Designing a minibinder against an Alcaligenaceae enamine/imine deaminase

The target is an enamine/imine deaminase from Alcaligenaceae, or possibly one domain of it. The site is made mostly of loops, with a few helical residues, and mixes exposed backbone with hydrophobic and charged side chains.

Target sequence: MKTWEPRRLAPPAGHYAYAVQTGNLVYLSGVLPDLARGSDFAVQFGTCFERIEAILAEGGLDLSHLVQCTVYLSDITLWDEFNRLYRERLGAHRCARTVVPVGALHFGALIEVQAVAEAIPSTAA

Starting binder, 94 residues: GKTYAEKYEENLKKFPKVLKMFKLVLKNLDKSDKEFKKIAKKNLKKIFKTADEKEEAQYLFGLIADDMEDEGVTSKEDKKLLRHAKIVIEEAAQ

Predicted complex (target, then binder):
Amino acid sequence: MKTWEPRRLAPPAGHYAYAVQTGNLVYLSGVLPDLARGSDFAVQFGTCFERIEAILAEGGLDLSHLVQCTVYLSDITLWDEFNRLYRERLGAHRCARTVVPVGALHFGALIEVQAVAEAIPSTAA
Amino acid sequence: GKTYAEKYEENLKKFPKVLKMFKLVLKNLDKSDKEFKKIAKKNLKKIFKTADEKEEAQYLFGLIADDMEDEGVTSKEDKKLLRHAKIVIEEAAQ
């Protein structure tokens, strides 16, 4: 079992790892948007997925390696906009997906995403 | 485009304690890293009273540092802003 510490991201601000790998599966901690870049939902969605991509990049992965996304929305009225943005971002890639409206998320975020990815088997020759 | 100072002063308006700390960083860009570390330690205790508030500071300054590293820093002023933001992250984590 291996914890991932993406060298381009600041250390976690709490008692968690950005990702934990066991075998070929990579479990990401819940990812919040970059609230320093803006607060409207489209910006929060975009920066949340940019941060997911930054974590995946530590292991040479991208969004096409996602196998599961659990999405927490602070407001059910965000569902339709989330679906549109998600489809645009994932394109042809389809992973297991759950979208759940919840109460307040940390720091007033509108979205938090917990993802699981499948690692590339090691090394191309 | 906007300077990093202008960008974050605008985007941190919803986080008044973090914005106060960011303005302190800007005010003290003329200080050495050693001098600024003392200023940061003192002012983090003064501004952020709870563990949750210190985690907020650590988290948001972490985002600022990540953003600046991704977009790049070339001027001496921006490089120092990034170094001092990292000092805030380190001190808030203690």

The binder meets the site with helix 1, the loop after it, and helix 4. Each step mutates the best design so far and is compared with it. All structures and binding outcomes here come from prediction, and none has been measured.

1. E56Q and G62W alter helix 4, where E56 lies against target F107 and G62 grazes target A10. The pair is predicted to weaken binding and is dropped. No reliable complex emerges. Tryptophan may not fit where glycine sat, but the lost charge could also matter.

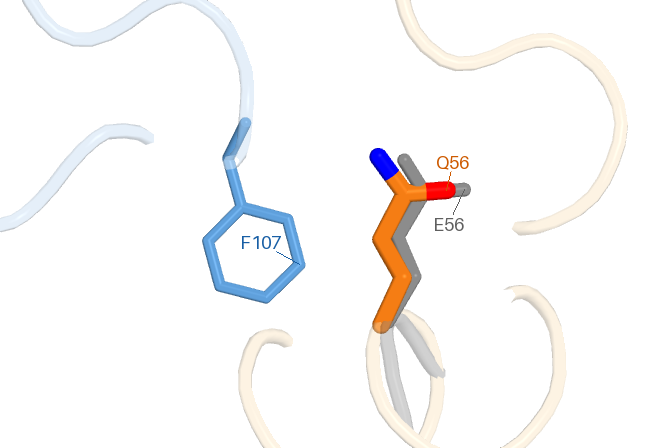
E56Q near target F107, overlaid on the earlier pose, with the old side chain gray, the new one orange and target residues blue. Throughout, dashed lines are the polar contacts of just the one model drawn; the description keeps to bonds found in a majority of the models.

2. N11M replaces a helix 1 residue that touches target A36 and R37 and hydrogen-bonds to the A36 backbone. L63K, in helix 4, replaces a leucine resting on target D34 and R51. The variant ranks worse, with no dependable pose. Methionine cannot keep the side-chain hydrogen bond, and lysine brings positive charge near target R51, so either could be responsible.

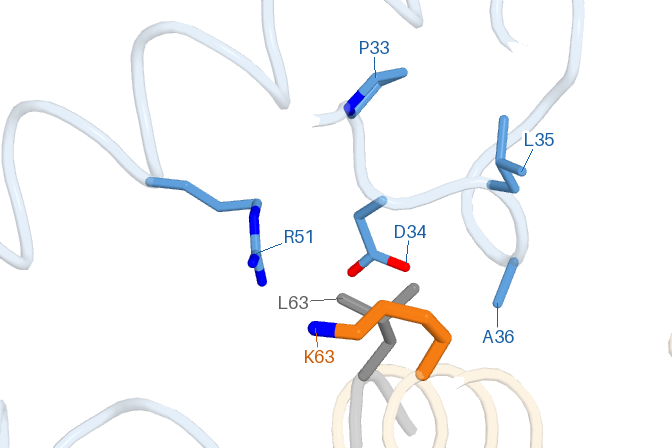
L63K with target D34, L35 and R51.

3. Y59N shortens a helix 4 tyrosine that contacts target A13, L32 and F107 and hydrogen-bonds to the backbone of target P33. The design is predicted to bind more weakly, and its placement becomes uncertain. Asparagine probably lacks the reach and surface to join these separate loops.

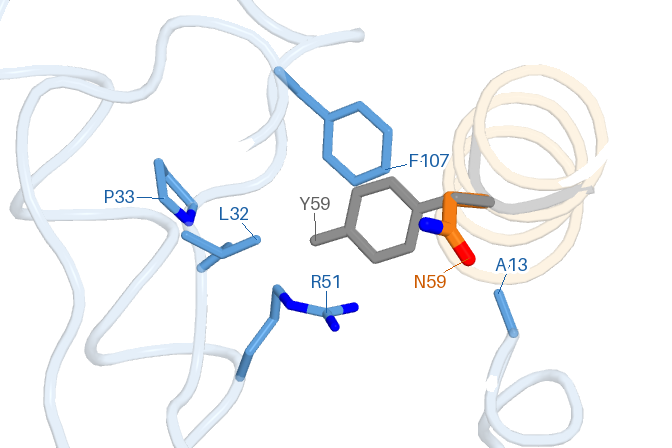
Y59N overlaid on the earlier pose, among target A13, L32, P33 and F107.

4. L63F and D66N come together in helix 4. L63 touches target D34 and R51, while D66 touches target L9, hydrogen-bonds to the target's A10 backbone and forms a salt bridge with R51. The pair is predicted to be harmless but no improvement, and is not kept. F63 adds contact with target L35, and N66 retains everything but the salt bridge. Binder Y59 loses its backbone hydrogen bond, so gains and losses may cancel.

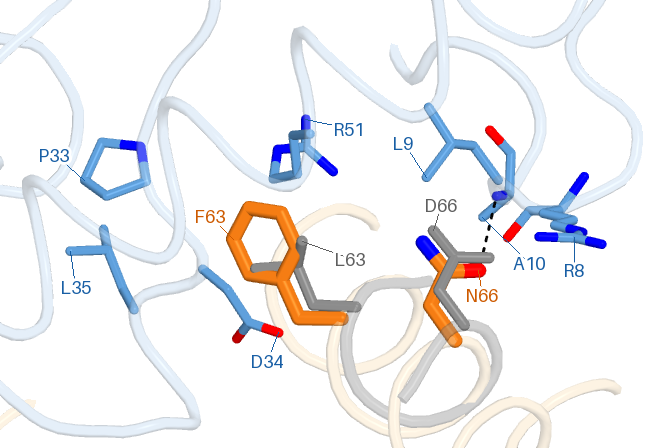
L63F and D66N with target L9, A10, D34, L35 and R51.

5. D66Y puts an aromatic ring in place of the aspartate linking target L9, A10 and R51. The model finds this design less likely to bind and cannot settle on a pose. Since asparagine was tolerated in step 4, bulk or a lost backbone hydrogen bond is a likelier cause than lost charge.

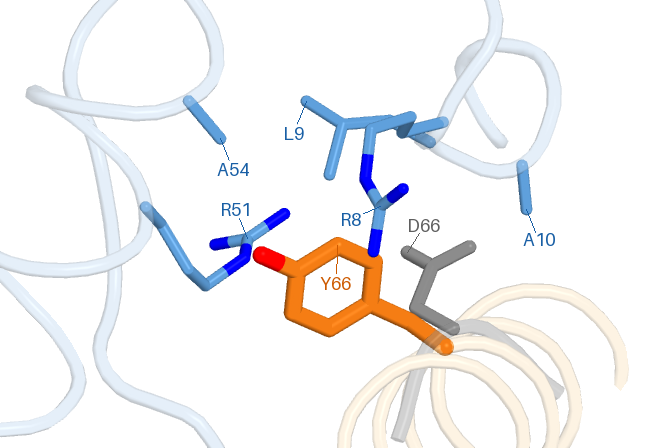
D66Y beside target L9, A10 and R51.

6. N11R changes the asparagine at target A36 and R37, and E55V changes a helix 4 glutamate that only brushes target A13. Together they are predicted to be harmful, and no convincing complex forms. Arginine could repel target R37, and valine is a poor helix former, but the effects cannot be separated.

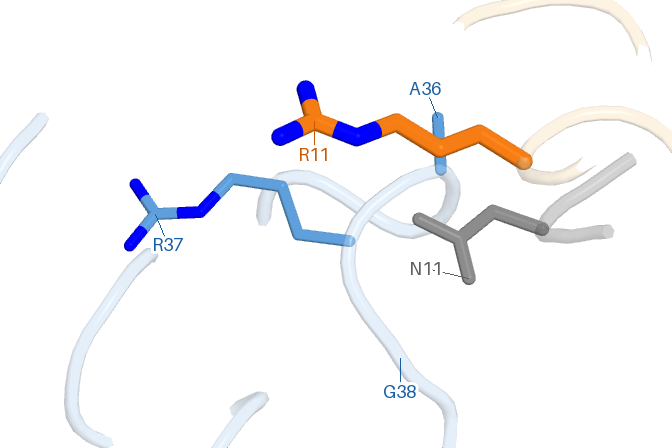
N11R beside target A36, R37 and G38.

7. Y8F removes the hydroxyl from a helix 1 tyrosine lying against target A36. This design is predicted to bind much more tightly and becomes the best design so far. F8 touches the same alanine, so the contacts do not explain the gain. A purely hydrophobic ring may suit the methyl group better, with no hydroxyl to strip of water.

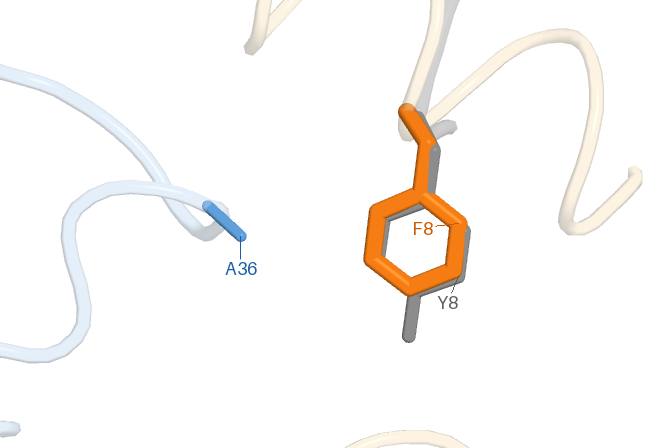
Y8F against target A36.

8. L63N and D66N place two amides in helix 4. L63 rests on target D34 and R51, and D66 at this point touches target L9 and bonds to the A10 backbone. The pair is predicted to strengthen binding and is carried forward. N66 keeps those contacts, while N63 stays on D34, leaves R51 and hydrogen-bonds to the backbone of target L35. Binder Y59 gains a bond to the target's L32 backbone. Better pairing with exposed backbone may explain the gain, though the credit belongs to the pair.

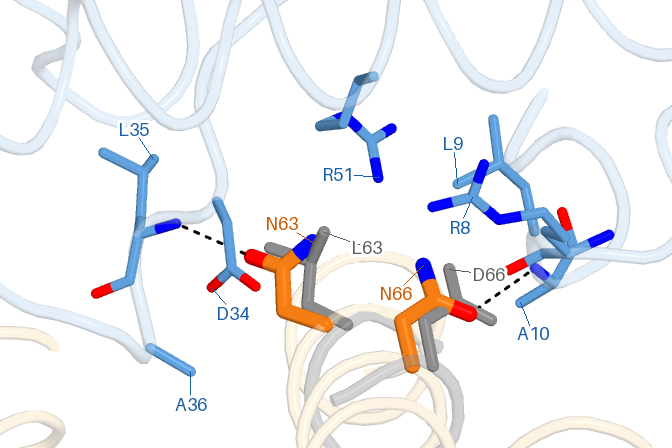
L63N and D66N with target L9, A10, D34 and L35.

9. N63F replaces the asparagine that touches target D34 and bonds to the L35 backbone. It ranks far worse. The ring touches target D34, L35 and R51 but makes no hydrogen bond, and binder Q58 and Y59 lose their bonds to the backbone of target P12 and L32. Extra hydrophobic contact apparently cannot replace this polar network.

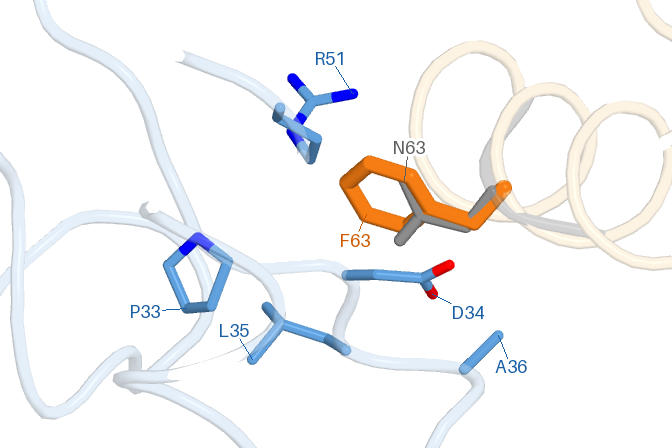
N63F among target D34, L35 and R51.

10. F15H changes a binder loop residue lying on target L35 and F107, and N63A trims the asparagine at target D34 and L35. The variant is much less likely to bind, by the model. H15 keeps only F107 and A63 only D34. Both positions thus let go of target L35, which may account for the drop.

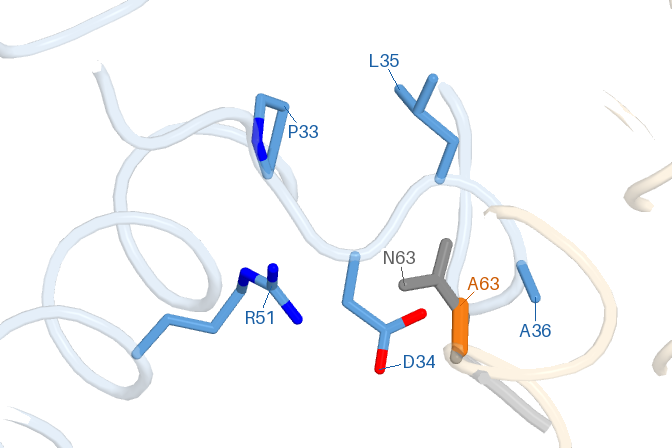
N63A near target D34 and L35.

11. E55M and Y59R both fall in helix 4. E55 touches target A13. Y59 now contacts target A13, R51 and F107, with hydrogen bonds to R51 and the L32 and P33 backbone. Much weaker binding is predicted, with no trustworthy pose. Losing the tyrosine is the likelier cause, given step 3, although methionine may contribute.

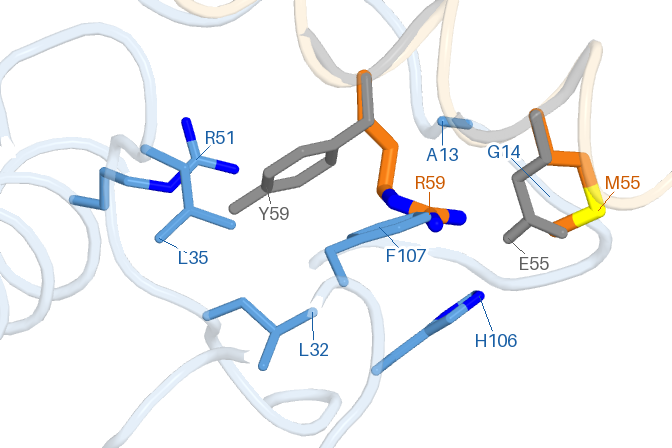
Y59R and E55M overlaid on the earlier pose, with target A13, L32, R51 and F107.

12. E55D shortens the glutamate on target A13. D67V removes a helix 4 aspartate that forms a salt bridge with target R37 but sits near the like-charged target D34. The design ranks worse. D55 makes only glancing contacts, and V67 touches R37 without a charge, although binder E71 picks up a salt bridge to it. Relieving the repulsion seems not to repay the losses, and both new residues are weaker helix formers.

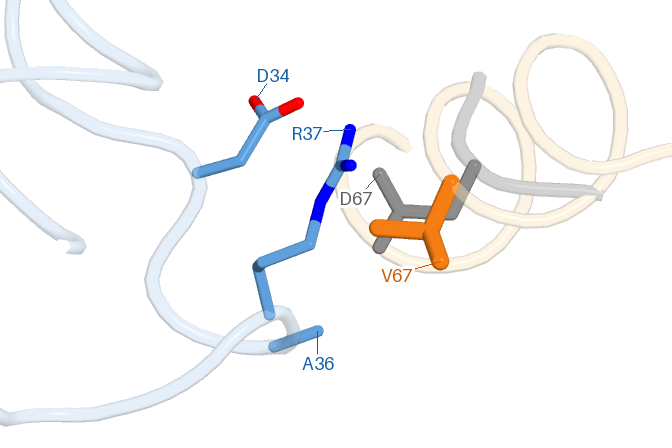
D67V near target D34, A36 and R37.

13. Y59D substitutes a short acid for the tyrosine spanning target A13, L32, P33, R51 and F107. The mutation is predicted to be very harmful, leaving no credible pose. A charge complementary to target R51 appears to be no substitute for the ring and its hydroxyl.

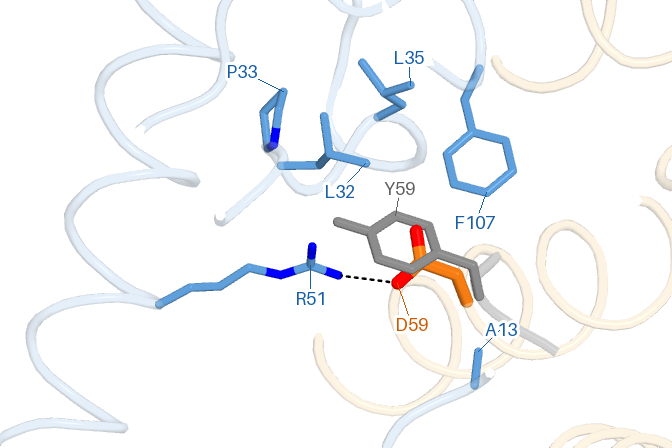
Y59D among target A13, L32, P33, R51 and F107.

14. Q58E charges a helix 4 glutamine that touches target A13 and bonds to the P12 backbone, while N63R lengthens the residue at target D34 and L35. The pair is predicted to weaken binding sharply, and the binder's position is unresolved. Glutamate cannot donate a side-chain hydrogen bond as glutamine does, and arginine may crowd the site or repel target R51.

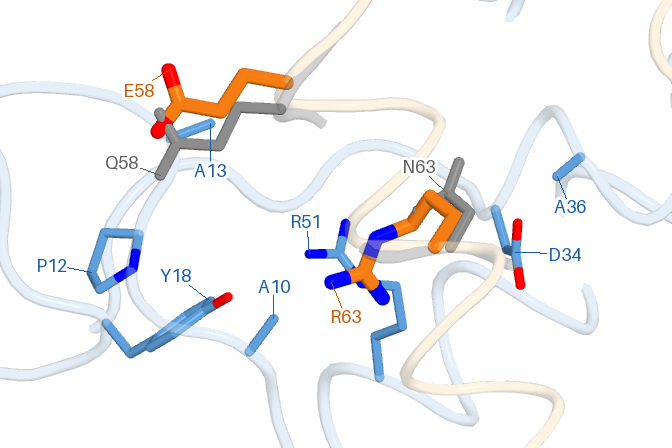
N63R and Q58E with target P12, A13, D34 and R51.

15. Y59K and N63Y replace both residues that bond to the target backbone from L32 to L35. The variant ranks far worse and yields no reliable complex. This agrees with the earlier loss of the ring at binder position 59 and gain of one at 63, though neither is isolated here.

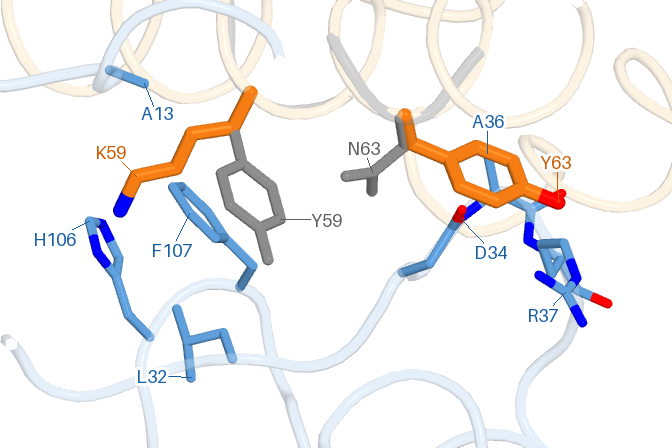
Y59K and N63Y overlaid on the earlier pose, with target A13, L32, D34 and F107.

16. F15H alters the loop residue on target L35 and F107, this time with D52Y, at a helix 4 position with no lasting target contact. The design is predicted to bind more tightly, and both mutations are kept. H15 touches only F107. Y52 lies against target H106 and F107 and hydrogen-bonds to the F107 backbone. This added aromatic patch plausibly drives the gain, but neither mutation is tested alone.

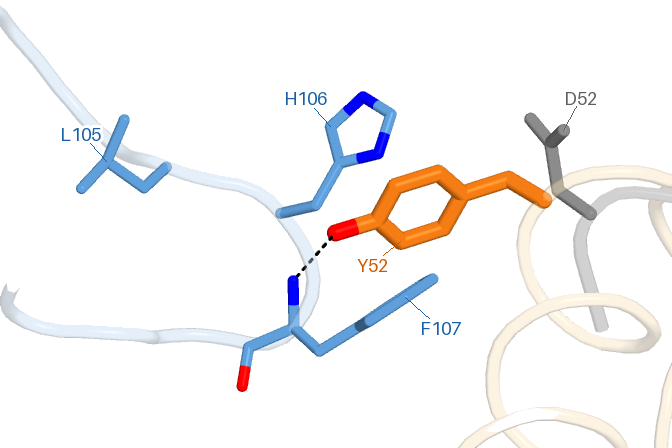
D52Y beside target L105, H106 and F107.

17. N63S shortens the asparagine that touches target D34 and bonds to the L35 backbone. By the model, binding becomes far less likely. Yet S63 keeps both interactions and adds a bond to the backbone of target A36, so the contacts do not explain the result. Asparagine's particular size and shape may matter.

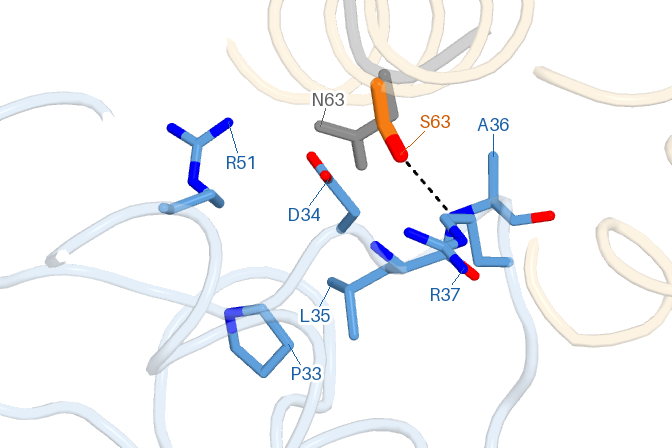
N63S with target D34, L35 and A36.

18. Y4F removes a hydroxyl from a helix 1 residue with no persistent target contact. The design ranks about the same, and the mutation is not kept. F4 also stays clear of the target, which probably explains why a swap that mattered at binder position 8 does little here.

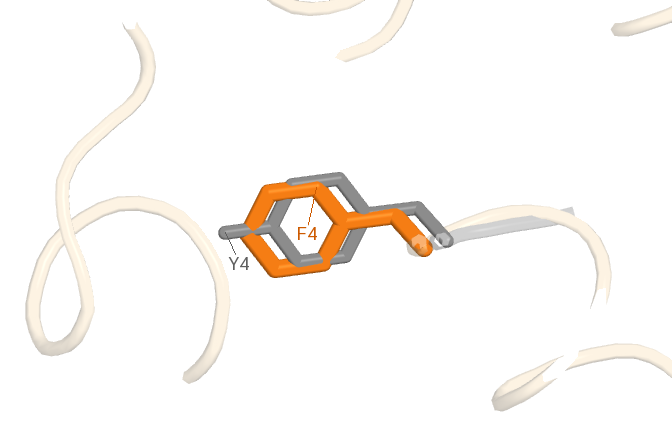
Y4F, with no target residue close enough to draw.

The best design overall is that of step 16, carrying Y8F, F15H, D52Y, L63N and D66N. It ranks far better than the start, and its interface is predicted with confidence.

Final binder: GKTYAEKFEENLKKHPKVLKMFKLVLKNLDKSDKEFKKIAKKNLKKIFKTAYEKEEAQYLFGNIANDMEDEGVTSKEDKKLLRHAKIVIEEAAQ

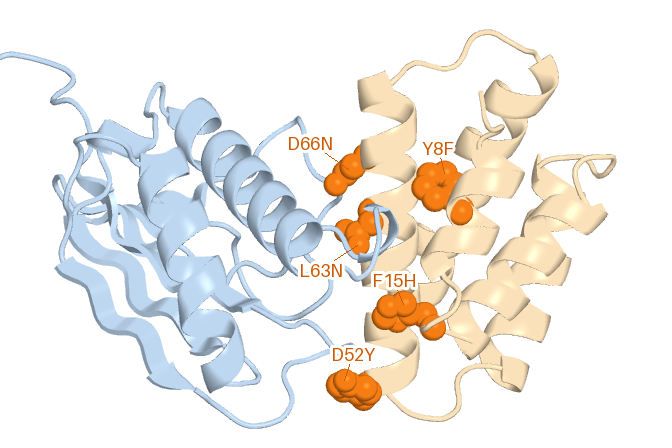
The final complex, with the target pale blue, the binder pale orange and side chains that differ from the start as orange spheres.

The predictions favor a binder that pairs aromatic contact with hydrogen bonds to the target's exposed backbone. At its center is binder Y59, which reaches target A13, L32, P33, L35, R51 and F107. Binder position 63 favors asparagine, bonded to the target's L35 backbone, and position 8 favors phenylalanine over tyrosine against target A36. Tyrosine at binder position 52 extends the interface to target H106 and F107, in a gain shared with H15.

Around these, the favored design keeps short or medium amides on the target backbone: binder N11 at A36, Q58 at P12 and N66 at A10, the last a position where aspartate also serves. Binder D67 supplies a salt bridge to target R37. The evidence for these supporting residues comes mostly from paired mutations and is less firm.

The predictions argue against short polar or charged residues at binder position 59, against tyrosine at 66, and against trading N63 for either a ring or a smaller side chain. Every variant that adds lysine or arginine also ranks worse, though always with a second mutation. As S63 shows, more hydrogen bonds alone do not ensure tighter predicted binding.